# Reshaping an antibody against a PRC-barrel protein

A patch of beta strands and loops, with a short stretch of helix at its edge, makes up the surface this antibody covers. The patch mixes charged and hydrophobic side chains, and it belongs to a PRC-barrel domain-containing protein from a Euryarchaeota archaeon.

Target sequence: MAKILAKNLTNKRVMLTDGSELGIVYNVIMESKTGELLYLMVKPNSFVDTSKYKNQDNYLLIPFNAVRAAKDYAIVDKKMMTGSDFD

The binder is an antibody Fv with a heavy chain (HC) and a light chain (LC), each numbered sequentially from its first residue.

Starting binder: VH: QVQLVQSGAEVKKPGASVKVSCKASGYTFTNYLYTWVRQAPGQGLEWMGWIIAHDGGTNYAQRLQGRVTMTTDTSTSTAYMELRSLRSDDTAVYYCARKSLRPGSSDRKYGPPWGQGTLVTVSS VL: DIQMTQSPSSLSASVGDRVTITCRASQSIDDDLNWYQQKPGKAPKLLISAASSLQSGVPSRFSGSGSGTDFTLTISSLQPDDFATYYCQQPDVLSSTFGQGTKLEIK

Computed backbone of the complex, before any changes:
């Protein structure tokens, strides 16, 4: 896997595997102790209901392991975008 | 009325290129993704890829990577698919269809509408 | 890529028959499955999305079921207009795939 600058992830548009547009990558959240990438922090499009997704301060928090591709778009596995808090 | 109208049939020789157009009318062109699907004679449907009209982002089927280019012209509400280095097994009917970019349960489908199809024949 | 396998590849049936066509995905696709009908010389027509959601204007004799890997299209009482080829599709935007088709012919 080629190295990618985290700066280059910003401003990528975010699309789910069903073709829905969610928003634009604002930042990436990393676990400070391990260096593990945890989330994409995504500024949602105006028509997105953020209450359906994990969110913070009106940004969507998308699990980094849900990202399937990051070329022109960050394409995210819809199946990993559950809003369940019970896990 | 909402429709997609494709360019006419084409006959090409191996090694040439073809560019098929798909003109939208009756709705806002830039709100959609445009997918291309082809069907060889007597065969099933093969997904080729898509283009997003508002920013030109694309994704192509892996087996066509390097030979296909999809573009749009928003001033004419037209999507284009170009296939290069044509071979005889590229002979097919080529279809375009739109897909919504909005979240929701109905966002998974191609069309309606579909284009009427464009026959491309590759023969020496 | 997710492979989609339809069964049977062809079948003959009479008007009034109950017909079932199956589609199997090589891995779970939850309910992300579409069914299309195609007649010679025409573009595919969407019948069912999300495994079971009947499209507007499609007769109620068509129904779809399944989730995960195994899916079924059912025509409860075959009509003359239903003789066509049927395709399933998994529509993932990274790589969409169609089944190979099922040709339904008049007996």
């Amino acid at each position: 896997m080629a190295k990618i600058l985290a700066k280059n992830l910003t401003n990528k548009r975010v699309m789910l595997t069903d073709g829905s547009e969610l928003g634009i990558v604002y930042n990436v959240i990393m676990e400070s102790k391990t260096g593990e990438l945890l989330y994409l922090m995504v500024k949602p499009n105006s028509f997105v209901d953020t209450s359906k997704y994990k969110n913070q301060d009106n940004y969507l928090l998308i699990p980094f392991n849900a990202v399937r591709a990051a070329k022109d778009y960050a394409i995210v596995d819809k199946k990993m975008m559950t809003g369940s808090d019970f896990d | 009325q909402v429709q997609l109208v494709q360019s006419g049939a084409e006959v090409k020789k191996p090694g040439a290129s073809v560019k098929v157009s798909c003109k939208a009318s009756g709705y806002t062109f830039t709100n959609y993704l445009y997918t291309w699907v082809r069907q060889a004679p007597g065969q099933g449907l093969e997904w080729m890829g898509w283009i997003i009209a508002h920013d030109g982002g694309t994704n192509y089927a892996q087996r066509l990577q390097g030979r296909v280019t999809m573009t749009t012209d928003t001033s004419t509400s037209t999507a284009y698919m170009e296939l290069r280095s044509l071979r005889s097994d590229d002979t097919a009917v080529y279809y375009c269809a739109r897909k919504s970019l909005r979240p929701g349960s109905s966002d998974r489908k191609y069309g309606p509408p579909w284009g009427q199809g464009t026959l491309v024949t590759v023969s020496s | 890529d997710i492979q989609m396998t339809q069964s049977p590849s062809s079948l003959s049936a009479s008007v009034g028959d109950r017909v079932t066509i199956t589609c199997r995905a090589s891995q779970s696709i939850d309910d992300d499955l579409n069914w299309y009908q195609q007649k010679p010389g025409k573009a595919p027509k969407l019948l069912i999305s999300a495994a079971s959601s009947l499209q507007s204007g499609v007769p109620s004799r068509f129904s779809g079921s399944g989730s995960g890997t195994d899916f079924t299209l059912t025509i409860s009482s075959l009509q003359p207009d239903d003789f066509a080829t049927y395709y399933c599709q998994q529509p993932d935007v990274l790589s969409s795939t169609f089944g190979q088709g099922t040709k339904l012919e008049i007996k």

All structures and binding outcomes here are computed predictions of interface quality, and no experiment supports them. Each mutant is compared with the parent sequence, meaning the best design up to that point.

1. Problem: What happens when HC L101E puts an acid in place of a leucine in CDR-H3? Solution: The mutation is predicted to weaken binding severely and is dropped. HC L101 lies against target E21, and their backbones share a hydrogen bond. The mutant cannot be placed reliably on the target, so its contacts are unknown. Repulsion between the new glutamate and target E21 is a likely cause.

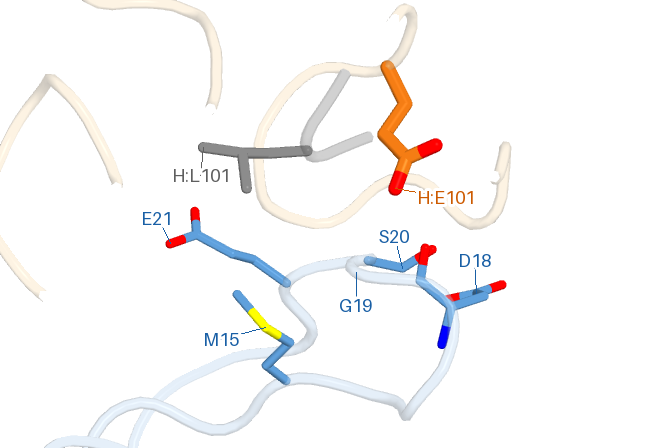
HC L101E laid onto the parent's pose near target M15, D18, S20 and E21, with the old side chain gray, the new one orange and target residues blue. Throughout, dashed lines are the polar contacts of just the one model drawn; only those that persist from model to model count as bonds in the text.

2. Problem: How does HC L33M, in CDR-H1, compare with the starting design? Solution: It is predicted to boost binding, and this mutant becomes the parent sequence. Leucine only grazes target M15, whereas methionine settles against it. The longer, unbranched side chain probably reaches a hydrophobic surface that leucine largely misses.

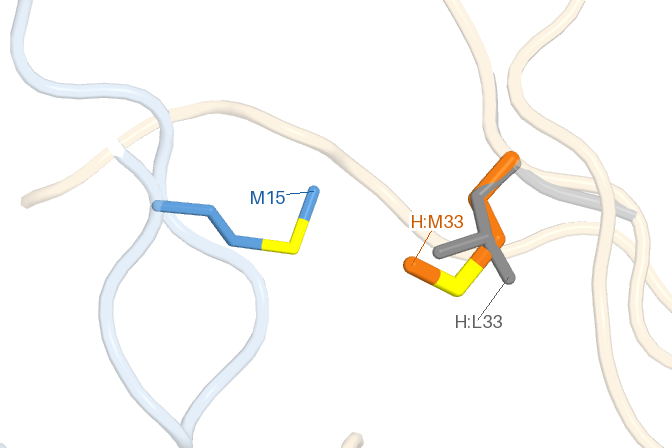
HC L33M beside target M15.

3. Problem: What comes of pairing HC I52H with HC D55S in CDR-H2? Solution: The result is a large predicted loss, and neither mutation is kept. Histidine at HC 52 retains isoleucine's contact with target Y73 but loses target M15. Serine at HC 55 still hydrogen bonds to target Y73, but meets target R13 without the aspartate's salt bridge. Nearby, HC H54 loses its contacts with target R13 and E21, while HC T58 gains a hydrogen bond to target D72. This suggests a wider disturbance of the loop, which cannot be pinned on either mutation alone.

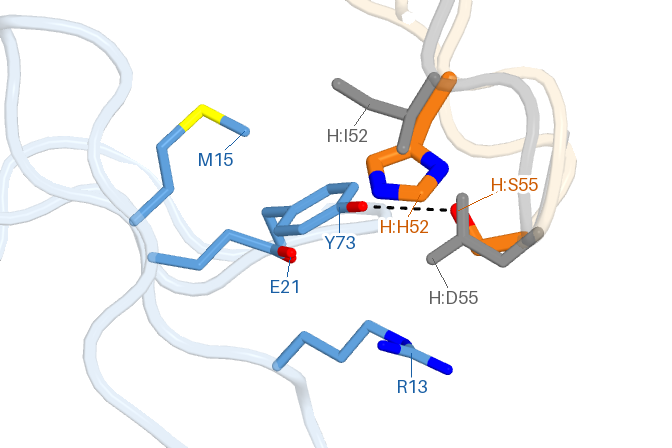
HC I52H and D55S with target R13, M15, E21 and Y73.

4. Problem: What does the calculation make of HC I52V, which trims the same CDR-H2 isoleucine by one carbon? Solution: It favors the mutant, and valine joins the parent sequence. Isoleucine touches target M15 and Y73, while valine keeps only Y73, and HC D55 also stops resting against that tyrosine. These lost contacts do not explain the gain. A smaller side chain that is still hydrophobic and beta-branched may simply fit the loop better.

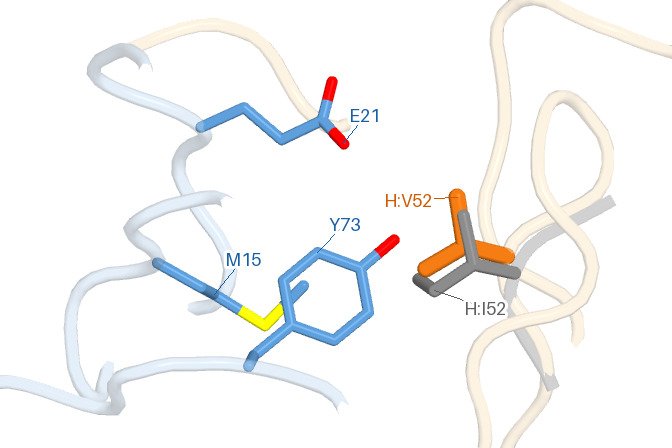
HC I52V with target M15, E21 and Y73.

5. Problem: Does replacing a CDR-L3 proline through LC P91L make a difference? Solution: Predicted binding is essentially unchanged, so proline stays. Either residue only brushes target T17. Elsewhere, LC D32 gains a salt bridge to target K78 and HC D55 rests against target Y73 again, yet these additions bring no clear benefit.

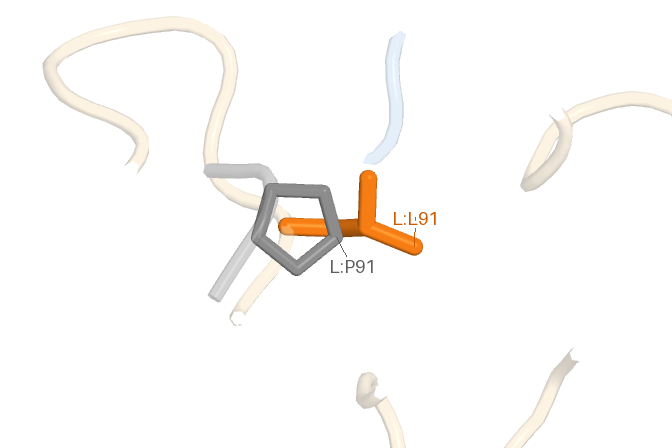
LC P91L, with no target residue close enough to draw.

6. Problem: How do HC D55N and HC G57H fare together in CDR-H2? Solution: They are predicted to strengthen binding, and both enter the parent sequence. Asparagine keeps the hydrogen bond to target Y73. It gives up the salt bridge to target R13, but also removes a negative charge from beside target E21. Histidine lies against target D72 and Y73, which glycine hardly reaches, while HC T58 loses a backbone hydrogen bond to D72. Less repulsion and fuller packing are both plausible causes, and the paired test cannot separate them.

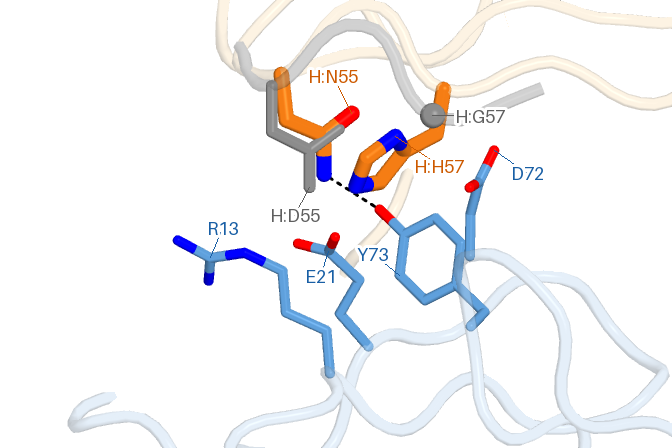
HC D55N and G57H with target R13, E21, D72 and Y73.

7. Problem: What is the effect of HC K109R, which swaps one positive side chain for another in CDR-H3? Solution: The calculation is indifferent, and the parent sequence stands. Neither lysine nor arginine makes lasting contact with the target, so arginine's extra capacity for hydrogen bonding apparently finds no partner there.

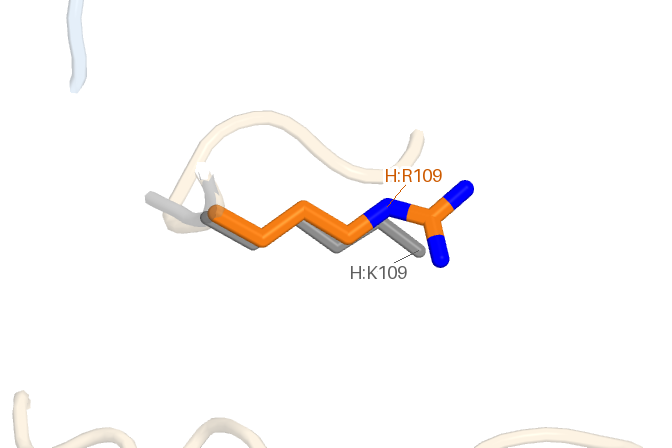
HC K109R, with no target residue near enough to show.

8. Problem: What if HC K109R comes with HC S106D, adding an acid to the same loop? Solution: The pair is predicted to be neutral and is set aside. Neither position engages the target consistently, before or after mutation. LC V93 loses its contact with target I75, without a clear effect on the outcome.

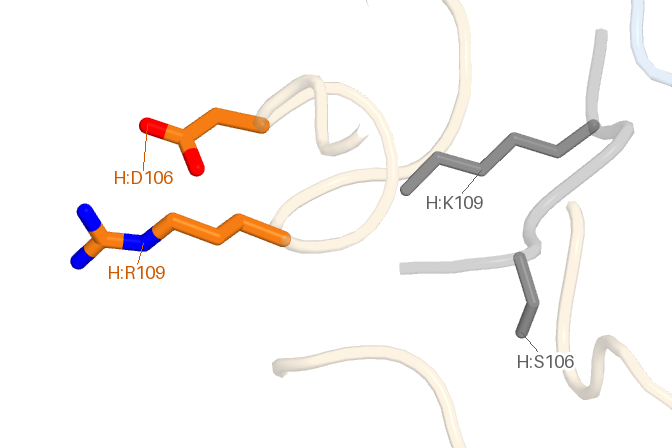
HC S106D and K109R, with the old binder laid onto the new pose and no target residue close enough to draw.

9. Problem: How does HC K109R behave alongside LC Q55V, a polar-to-hydrophobic change in CDR-L2? Solution: Predicted binding stays about level, and neither mutation is carried forward. Old and new residues alike lack a stable contact with the target, which probably explains why their chemistry matters so little.

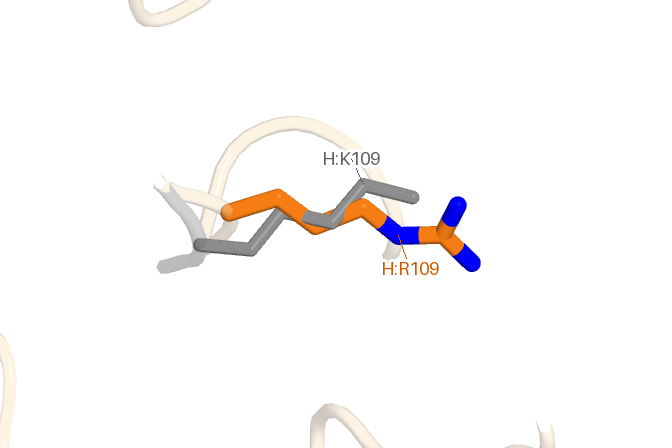
HC K109R in this double mutant, with no target residue within drawing distance.

10. Problem: What follows when LC V93W places a large aromatic side chain in CDR-L3? Solution: The mutant is strongly disfavored by the calculation, and valine remains. LC V93 nestles against target T17 and I75 and forms a backbone-to-backbone hydrogen bond with T17. Tryptophan yields no trustworthy arrangement of the complex. A reasonable inference is that its rings are too bulky for a spot where the two backbones come so close.

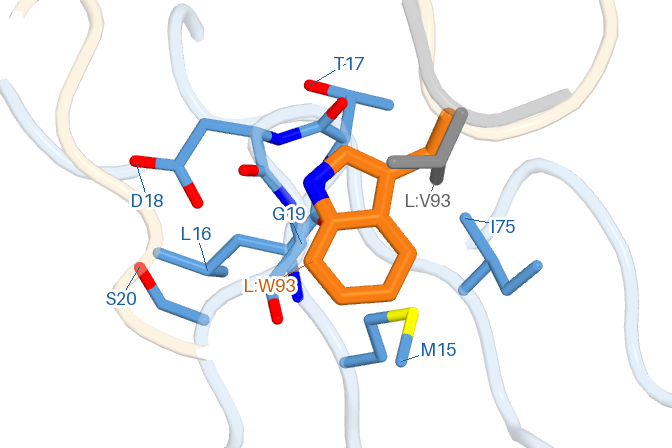
LC V93W laid onto the parent's pose, with target residues M15 through S20 and I75.

11. Problem: What do HC H54L in CDR-H2 and HC P103W in CDR-H3 do in combination? Solution: They are predicted to diminish binding and are discarded. HC H54 lies against target R13 and E21 and hydrogen bonds to E21, whereas leucine merely skims R13. Proline at HC 103 contacts target S20, L22 and F47; tryptophan keeps L22 and trades the others for V48, D49 and Y53. HC W50 also loses target Y73. Removing histidine's polar contact may be costly, but neither mutation is tested alone.

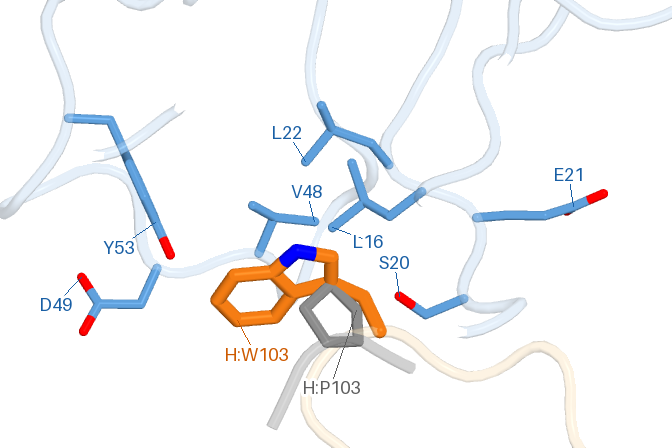
HC P103W among target S20, L22, V48, D49 and Y53.

12. Problem: How does a different aromatic residue at that CDR-H3 position, HC P103F, perform by itself? Solution: There is no clear predicted gain or loss, so proline is retained. Phenylalanine keeps target S20 and L22 and adds L16, V48, Y53 and M81. However, both it and HC R102 are now out of contact with target F47. The site seems to have room for a ring, with the new packing perhaps only offsetting what is lost.

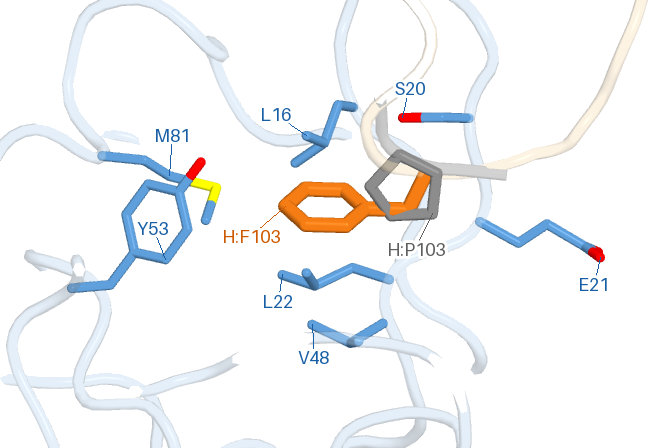
HC P103F among target L16, S20, L22, V48, Y53 and M81.

13. Problem: What results from combining HC L101M and HC S106T in CDR-H3? Solution: Modelled binding is much the same, and the parent sequence is unchanged. Methionine reproduces leucine's packing and backbone hydrogen bond with target E21, while HC 106 still has no regular partner on the target. HC W50 no longer leans on target Y73, nor HC H54 on target E21. Set beside the glutamate mutant, this suggests that HC 101 suits an uncharged, hydrophobic side chain.

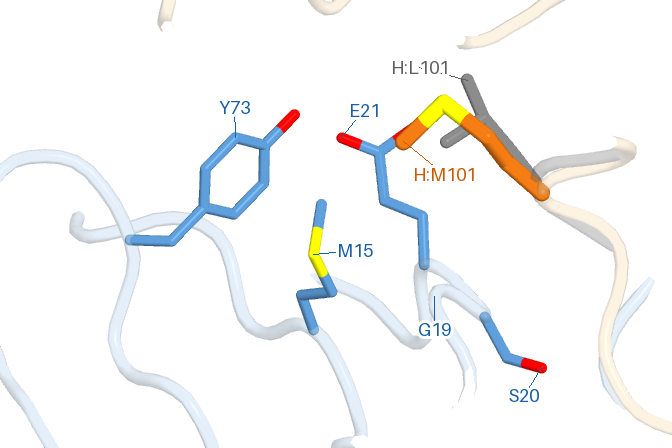
HC L101M with target M15, G19, S20, E21 and Y73.

14. Problem: What does LC Q55V in CDR-L2 do on its own? Solution: It leaves predicted binding about where it was and is not adopted. Neither glutamine nor valine maintains contact with the target. LC V93 loses its packing against target I75, again with no evident cost.

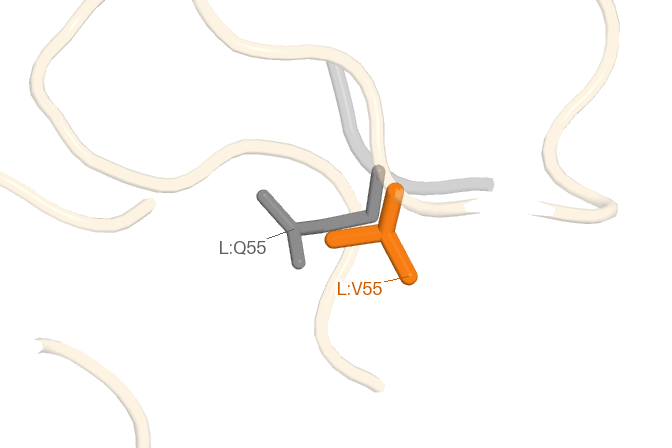
LC Q55V, with no target residue close enough to appear.

15. Problem: How does HC H57R, which brings a long, positive side chain to CDR-H2, affect the design? Solution: It is predicted to weaken binding, so histidine stays. Both residues sit against target D72 and Y73, and arginine even adds a salt bridge to D72. The contacts therefore do not account for the loss. One possibility is that restraining a flexible side chain and stripping water from its charge costs more than the salt bridge returns.

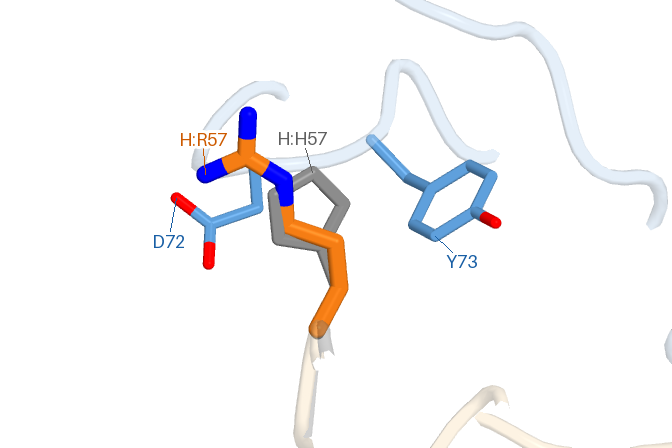
HC H57R beside target D72 and Y73.

The best design overall is mutant 6, which carries HC L33M, I52V, D55N and G57H with an unchanged LC. It shows a large predicted gain over the starting binder, although confidence in its modelled interface is only moderate.

Final binder: VH: QVQLVQSGAEVKKPGASVKVSCKASGYTFTNYMYTWVRQAPGQGLEWMGWIVAHNGHTNYAQRLQGRVTMTTDTSTSTAYMELRSLRSDDTAVYYCARKSLRPGSSDRKYGPPWGQGTLVTVSS VL: DIQMTQSPSSLSASVGDRVTITCRASQSIDDDLNWYQQKPGKAPKLLISAASSLQSGVPSRFSGSGSGTDFTLTISSLQPDDFATYYCQQPDVLSSTFGQGTKLEIK

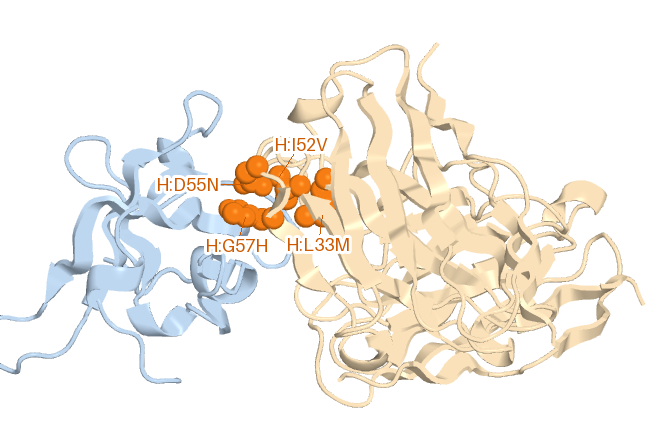
The whole final complex, with the target pale blue, the binder pale orange and the side chains that differ from the start shown as orange spheres.

Around target M15 and Y73, the predictions favor well-fitted hydrophobic side chains: methionine at HC 33 and a compact valine at HC 52, alongside HC W50. Toward target R13, E21 and D72, they favor polar residues with little or no charge. HC H54 hydrogen bonds to target E21, and HC N55 and H57, supported as a pair, engage target Y73 and D72.

Backbone hydrogen bonds join HC 101 to target E21 and LC 93 to target T17. The calculation accepts leucine or methionine at the first and prefers valine to tryptophan at the second. At HC 103, proline and phenylalanine serve about equally well against the patch around target L22. The remaining contacts are untested by mutation: HC K99 and R108 meet target D18, HC R102 meets target F47, LC D30 meets target K79, LC D92 meets target T17, and LC L94 meets target R68 and I75.

The predictions argue against an acid at HC 101, great bulk at LC 93, arginine at HC 57, and the HC pairs I52H with D55S and H54L with P103W. The changes tried at HC 106, HC 109, LC 55 and LC 91 offer no clear advantage. On this surface, the calculation appears to favor side chains of suitable size and charge over those that simply add contacts.